# Minibinder variants against a Biomphalaria C-type lectin domain

The target is a C-type lectin domain-containing protein from the snail Biomphalaria. The site is built mostly from loops, with exposed tyrosines and arginines around an acidic patch that lies partly on a strand.

Target sequence: MRSVSVALMVIFFVQGEDTERNSSRHSRQVIRERNKRYSTIGIWDVKCHRNEGFVIERQADVKMCLFWGLTRDFKIFSAAKADCEAKGARLGVFKGAEKMTILKRKGASAYRHIWIGLDDIKTEGTFVWHDGTILPPSEYRPLYFAENRPDNINGADCVHYSRDLMLLDDHPCHYTYNHVCEKLIS

Starting binder: MSSFRRMKQTPLLKDAVDEYLRYMQRTPELRGQPPNIQDMLAFLKRSKRDDVFQDLKREVLKFA

Computed backbone of the complex, before any changes:
């Protein structure tokens, strides 16, 4: 698919009464609109779909290339992470309201909670997204962590989307949950 | 309480019981309250997809 803008066709029937200038303008508009529509299925989209089982998730002007591990083959955090890495991906990084909306929307379909790419394994109390950026405590709420979370009870170093809290929760990494992988498309 | 101890020794229920007890520990309104089967089933219904919940419910009710 070409990398041109979304080809949105504006349907104007040329009645044959148009001037040459108007016809030129109309023709350019139609071509521009078709290119807009055609580029909606751009190179990024094709690259994502080449990955078996990955789907494109969209919210507003944000898109992600995700594999939803929402089967009854539940995994501990390290196995979920390894599964994503075997796919050339990482556990999903959901920075921002739009990406969190994608996660919440699909979470209703999960069998259990969903492991994501956020943990404090390296440094207790310092949660790091798997893209390497820190999630500081000042940003925990209302977008990410549920009320009174994280609390690090019983060495809870791994983060999941909680079906019952409908937000993020810290949990022991040996519990078995669903997971989501994110492919970065360049 | 003794039902919950036996359920924790049941492989199919161990994680579910541990999740429920952890939820109680982390919920201020529930701190110090005894666990009970009805409340655990309500918790599991919210945290699991319905088909998984129904499987767990059948196993839990063997201890009721």
């Amino acid at each position: 698919m070409r990398s041109v803008s979304v080809a949105l066709m504006v349907i104007f029937f040329v009645q044959g009464e148009d001037t040459e200038r108007n016809s030129s303008r109309h023709s350019r508009q139609v071509i521009r609109e078709r290119n807009k529509r055609y580029s909606t299925i751009g190179i990024w989209d094709v690259k994502c779909h080449r990955n078996e089982g990955f789907v494109i998730e969209r919210q507003a002007d944000v898109k992600m290339c995700l594999f939803w591990g929402l089967t009854r083959d539940f995994k501990i955090f390290s196995a979920a992470k390894a599964d994503c890495e075997a796919k050339g991906a990482r556990l999903g990084v959901f920075k921002g309201a739009e990406k969190m909306t994608i996660l919440k929307r699909k979470g209703a379909s999960a069998y259990r909670h969903i492991w994501i790419g956020l943990d404090d394994i390296k440094t207790e109390g310092t949660f790091v997204w798997h893209d390497g950026t820190i999630l500081p405590p000042s940003e925990y709420r209302p977008l990410y962590f549920a009320e009174n979370r994280p609390d690090n009870i019983n060495g809870a170093d791994c983060v999941h989307y909680s079906r019952d809290l409908m937000l993020l929760d810290d949990h022991p990494c040996h519990y078995t949950y669903n997971h989501v992988c994110e492919k970065l498309i360049s | 309480m003794s039902s919950f101890r036996r359920m924790k020794q049941t492989p199919l229920l161990k994680d579910a019981v541990d999740e429920y007890l952890r939820y109680m520990q982390r919920t201020p309104e529930l701190r110090g309250q005894p666990p009970n089967i009805q409340d655990m089933l309500a918790f599991l219904k919210r945290s699991k997809r319905d088909d998984v919940f129904q499987d767990l419910k059948r196993e839990v009710l063997k201890f009721a």

The 64-residue binder meets the site through helices 2, 3 and 4 and the loop joining the last two. Each candidate is made from the current lead and compared with it. All structures and outcomes here are computed, and none is measured in the laboratory.

## E19M

Binder E19, in helix 2, rests against target Y175 and Y177 and hydrogen-bonds to the latter. Methionine here is computed to be unfavorable, so the starting design stays. The variant cannot be placed reliably on the target, though the loss of a good acceptor for the tyrosine hydroxyl is a plausible cause.

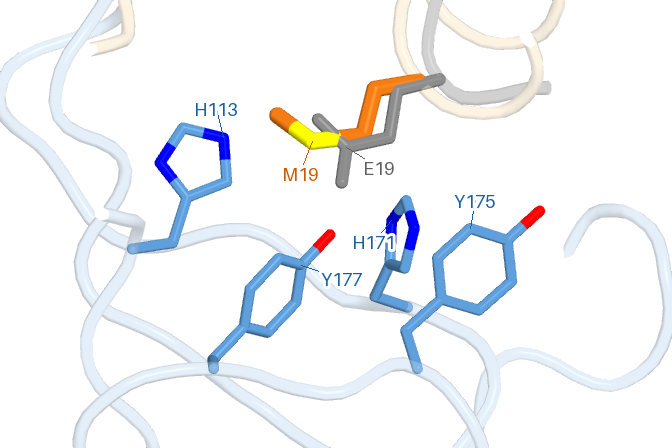
E19M, with the old side chain in gray, the new one in orange, and target H113, H171, Y175 and Y177 in blue. Here and below, any dashes link polar atoms that lie close in one sampled model; some don't hold up in repeat predictions, and the text doesn't count them.

## D15Q/K48R

Binder D15, in helix 2, only grazes target R112, Y175 and T176, while K48 in the binder's loop sits near the similarly charged R112. The pair is expected to enhance affinity greatly and becomes the current lead.

Q15 lies against Y175 and hydrogen-bonds to both the side chain and backbone of T176. R48 remains near R112 and adds a backbone hydrogen bond to target R163. Glutamine's longer reach and its ability to donate hydrogen bonds may matter, but this candidate does not separate the substitutions.

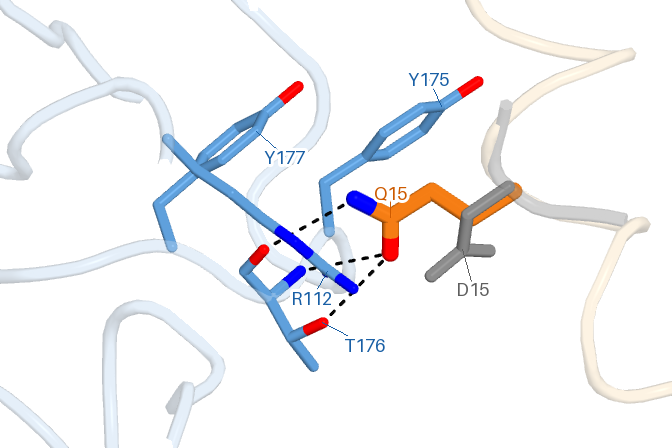
D15Q beside target R112, Y175, T176 and Y177.

## R49G

Binder loop residue R49 contacts target A110 and Y111, and its backbone hydrogen-bonds to that of Y111. Glycine is predicted to be advantageous and is carried forward.

The backbone bond survives. Binder R46 now meets target D164, while binder D51 loses its salt bridge to target R72 and its packing against Y111. A more flexible loop may let the adjoining helices settle better.

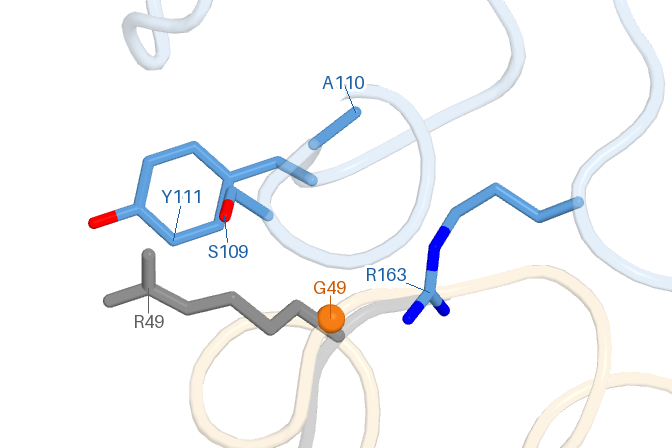
R49G with target S109, A110, Y111 and R163.

## R22Y/R48K/D51E/V52E

In the current lead, R22 of helix 2 touches target P172, and R48 bonds through its backbone to target R163. In helix 4, D51 skims target R72 and Y111, and V52 leans on Y111. The combination is expected to be a stronger binder, and all four substitutions are kept.

Y22 spreads across target I153, N154, H171 and P172 and hydrogen-bonds to the I153 backbone. Nearby, binder Q25 and R26 gain contact with I153, and Q25 bonds to N154. E51 forms a salt bridge with R72 and a hydrogen bond with Y111, while E52 fits against target F74, Y111 and R112 and pairs with the charge of R112. K48 behaves much as R48 does. Broader packing and better charge matching probably both contribute.

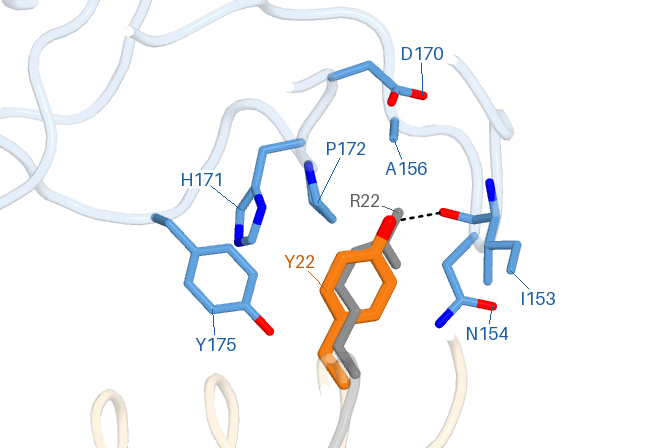
R22Y among target I153, N154, H171 and P172.

## R26I

Binder R26, in helix 2, forms salt bridges with target D151, D169 and D170, bonds to the D170 backbone and lies against R149 and I153. Isoleucine is predicted to be severely damaging and is not kept.

I26 scarcely reaches R149 and D151, and binder Y22 and Q25 lose packing as well. A short nonpolar side chain apparently cannot replace a long cation in this acidic patch, even though it removes a like charge beside R149.

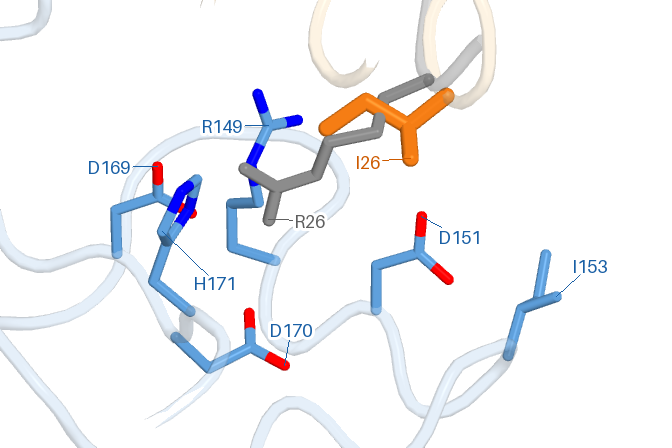
R26I facing target R149, D151, D169 and D170.

## S47N/E52Q

Binder S47, at the end of helix 3, touches target D164, and binder E52 holds its salt bridge to target R112 beside F74 and Y111. These substitutions are expected to reduce affinity, so the current lead stands.

N47 gains hydrogen bonds to target H113 and D164. Q52 trades the salt bridge for a hydrogen bond and leaves Y111. Losing both the charge pair and the tyrosine contact may outweigh what N47 adds.

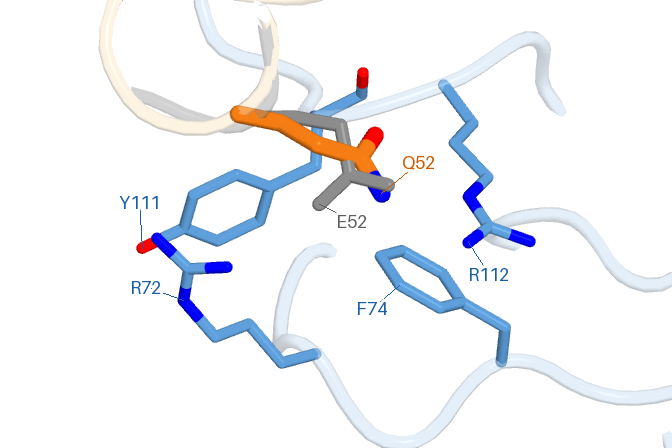
E52Q with target R72, F74, Y111 and R112.

## A42D/K48Y/E52V/D55E

Binder A42, in helix 3, has no lasting target contact. K48 sits near target R112, E52 pairs with that arginine, and D55 in helix 4 pairs with target R72. This candidate is expected to be a weaker binder and is set aside.

Y48 packs against R112 and hydrogen-bonds to it, E55 keeps the R72 bridge, and D42 stays off the interface. V52 retains only Y111, and binder E51 loses its bridge to R72. Weakened helix 4 contacts may be responsible, despite new salt bridges from binder E19 to R112 and binder R46 to target D164.

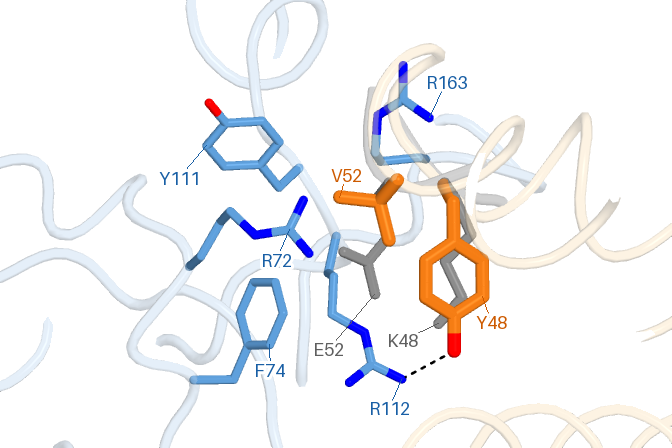
K48Y/E52V near target R72, F74, Y111, R112 and R163.

## R26Q/K48W

Binder R26 engages the target's aspartate cluster, and the backbone of K48 bonds to target R163. Replacing both is computed to be highly unfavorable, and neither change is kept.

No dependable bound arrangement emerges. Neutral glutamine cannot form salt bridges, which fits the R26I result, although the bulky tryptophan may add a cost of its own.

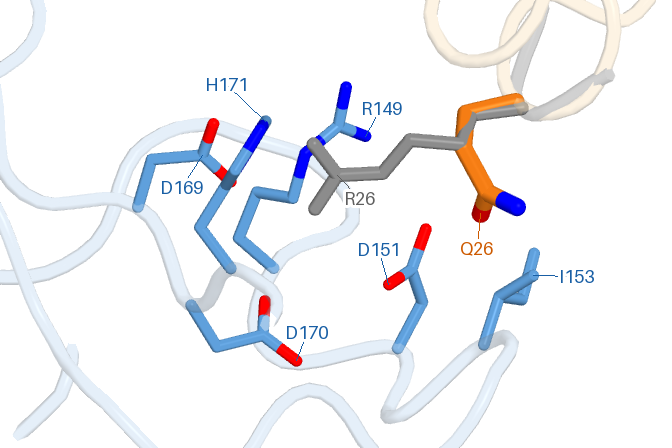
R26Q, overlaid on the current lead's pose, with target R149, D151, D169 and D170.

## L21Y/M40L/D55E/R58A

Binder L21, M40 and R58, in helices 2, 3 and 4 respectively, make no persistent contact with the target, while D55 pairs with target R72. The set is predicted to be tolerated, with no clear gain, so the current lead is unchanged.

E55 preserves the salt bridge and the other three remain outside the interface, which probably accounts for the neutral result.

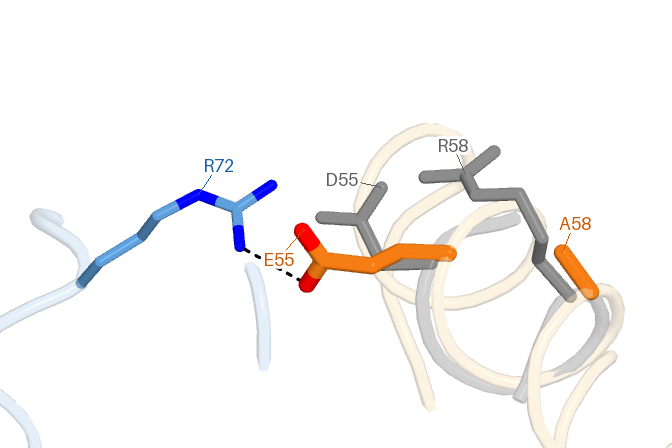
D55E/R58A with target R72.

## Y22H/K48R/E51D/D55E

Binder Y22 covers target I153, N154, H171 and P172, and binder K48 lies near target R112. Binder E51 and D55 both pair with target R72, and E51 also bonds to Y111. Although conservative, the substitutions are computed to be unfavorable and are dropped.

H22 covers the same residues but bonds to N154 instead of the I153 backbone. R48 adds packing against R112, and E55 keeps its bridge. The shorter D51 hardly reaches R72 or Y111, a plausible cause that is not tested alone.

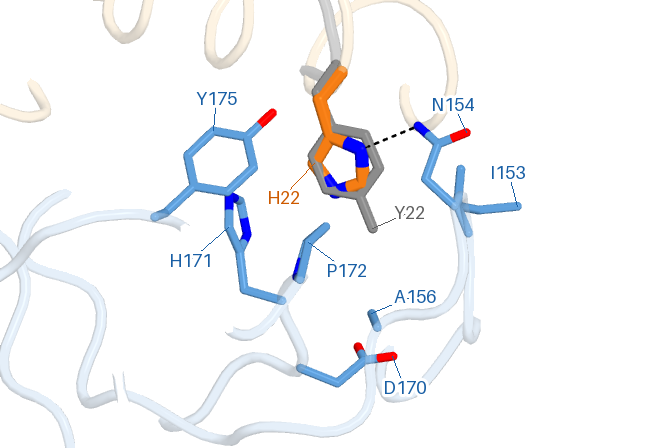
Y22H among target I153, N154, H171 and P172.

## Y22E

The ring of binder Y22 lies across the target's I153 and H171 segments, and the residue bonds to the I153 backbone. Glutamate is expected to leave affinity about the same, and tyrosine stays.

E22 still touches I153 and hydrogen-bonds to target N154, H171 and Y175, while binder Q25 loses its bond to N154. Polar contacts seem to compensate for the lost packing, so a ring does not appear essential.

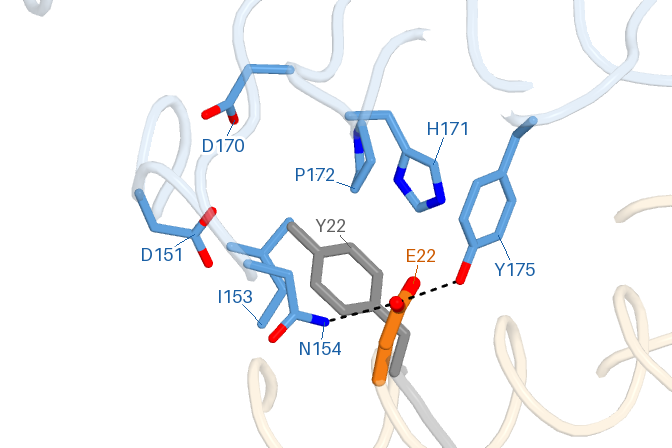
Y22E with target I153, N154, H171 and Y175.

## Q15I

Binder Q15 rests on target Y175 and hydrogen-bonds to T176. Isoleucine is expected to reduce affinity sharply, so glutamine remains.

I15 makes only glancing contact with T176, and a new salt bridge from binder R46 to target D164 does not make up the loss. The position seems to need both reach and a polar tip, which supports a role for Q15 in the earlier D15Q/K48R gain.

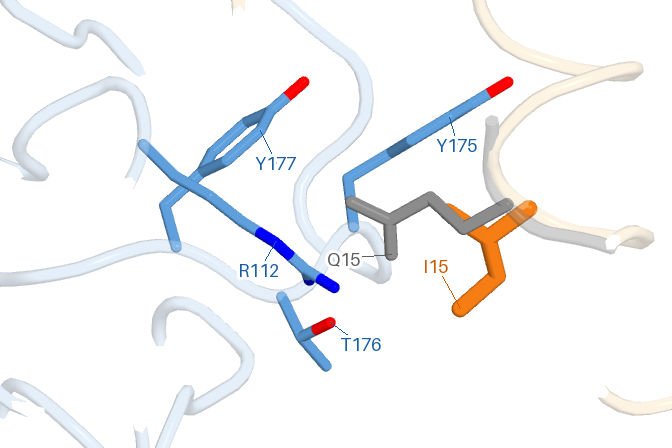
Q15I beside target R112, Y175, T176 and Y177.

## Y22N/Q25M/F43D/R46E

Binder Y22 and Q25 both engage target I153 and N154. In helix 3, F43 and R46 brush target D164, and R46 also brushes R163. Together the substitutions are predicted to be very damaging, and they are discarded.

N22 and M25 largely lose contact with the target, D43 brings a negative charge close to D164, and E46 remains marginal. Lost helix 2 contacts and charge repulsion could both contribute, and replacing a phenylalanine with aspartate might also unsettle the binder's fold.

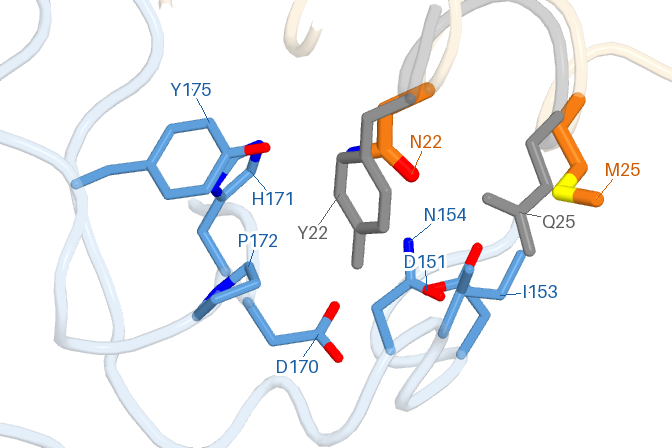
Y22N/Q25M near target I153, N154, H171 and P172.

## E19I

Binder E19 still lies against target Y175 and Y177, with a hydrogen bond to Y177. The isoleucine variant is expected to be a much weaker binder and is not adopted.

Its position on the target is too uncertain for contacts to be read. As with methionine, a nonpolar replacement fares badly, suggesting that these tyrosines call for a polar partner as well as packing.

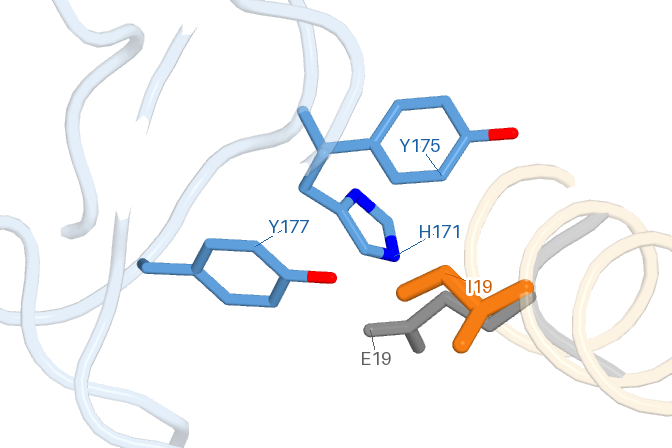
E19I with target H171, Y175 and Y177.

## R46A/E52P

Binder R46 sits at the fringe of target R163 and D164, whereas E52 fits against target F74, Y111 and R112. This pair is computed to be strongly unfavorable, and the current lead holds.

A46 is similarly peripheral, and P52 keeps only Y111. Proline is the likelier culprit, since it gives up contacts and can also distort a helix, but its effect is not isolated.

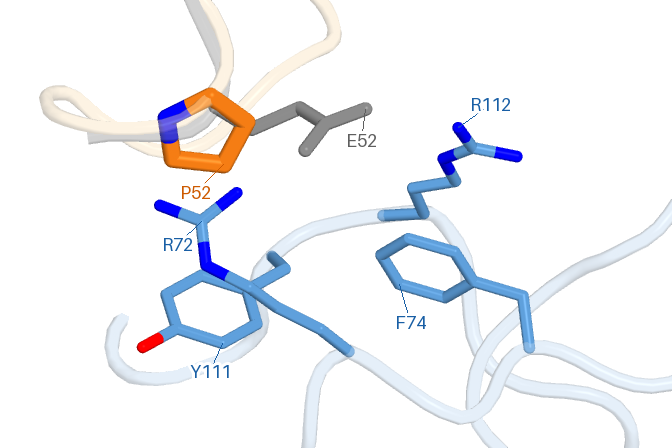
E52P with target R72, F74, Y111 and R112.

## S47N/E52I

Binder S47 touches target D164, and E52 combines packing against target F74 and Y111 with a salt bridge to R112. The two substitutions are predicted to be tolerated without clear benefit and are not carried forward.

N47 contacts target H113 and D164, while I52 nestles against R72, F74 and Y111. This candidate differs from S47N/E52Q only at position 52, so isoleucine appears to suit that background better than glutamine. Broad nonpolar packing may stand in for the salt bridge.

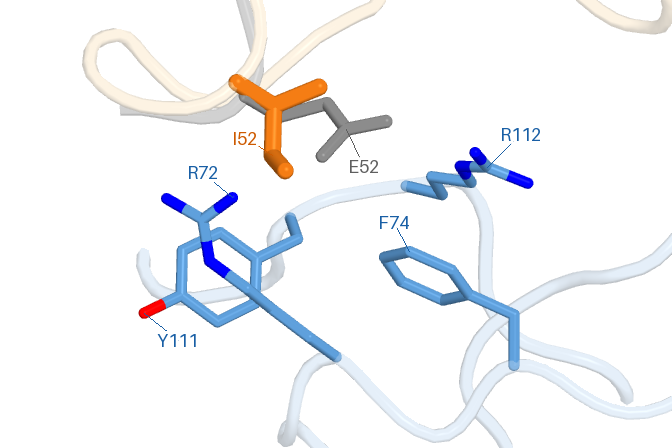
E52I among target R72, F74, Y111 and R112.

## D18I/R26N

Binder D18, in helix 2, lies against target Y175, and R26 pairs with target D151, D169 and D170. Changing both is expected to reduce affinity greatly, and the candidate is dropped.

The model gives no trustworthy placement. The result agrees with the other replacements of R26, all of which remove its charge, though D18I may share the blame.

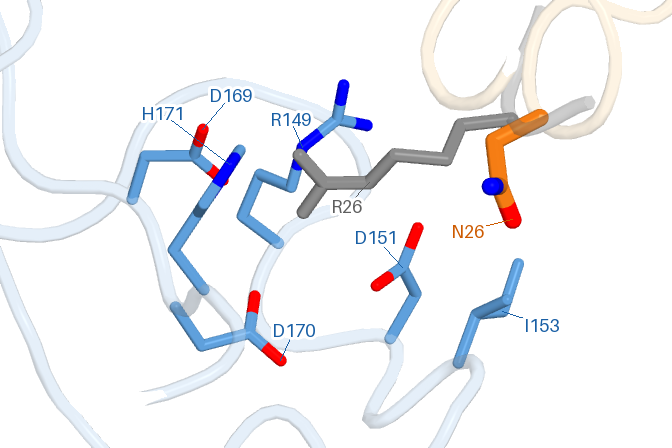
R26N, overlaid on the current lead's pose, with target R149, D151, D169 and D170.

## D15Q/R22Y/R49G/D51E/V52E

The best design overall is the lead established by R22Y/R48K/D51E/V52E. It also carries D15Q and R49G, with position 48 back at its original lysine. Its interface is modelled with confidence, and it is expected to be a much stronger binder than the start.

Final binder: MSSFRRMKQTPLLKQAVDEYLYYMQRTPELRGQPPNIQDMLAFLKRSKGDEEFQDLKREVLKFA

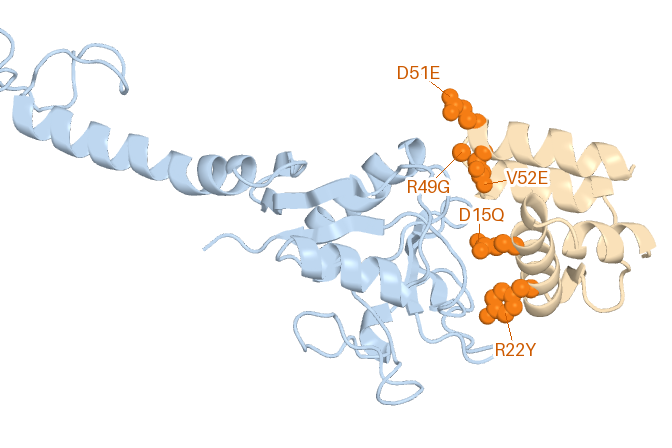
The final complex, with the target in pale blue, the binder in pale orange and the side chains that differ from the start as orange spheres.

## What the predictions favor

Binder helix 2 carries the most sensitive contacts. The predictions favor arginine at 26 for target D151, D169 and D170, glutamine at 15 for T176, and glutamate at 19 for Y175 and Y177. Position 22 accepts either a broadly packing tyrosine or a hydrogen-bonding glutamate.

In the binder's loop, glycine is preferred to arginine at 49 and keeps the backbone bond to target Y111. Evidence for helix 4 comes from combined substitutions. It points to glutamate at 51 and either acidic residue at 55, both facing target R72. At 52 it supports glutamate paired with target R112 or, alongside binder N47, a well-packed isoleucine.

The predictions argue against removing the charge at 26 or placing nonpolar residues at 15 and 19. With less certainty, they also disfavor asparagine at 22, an acid at 43 beside target D164, and glutamine or proline at 52.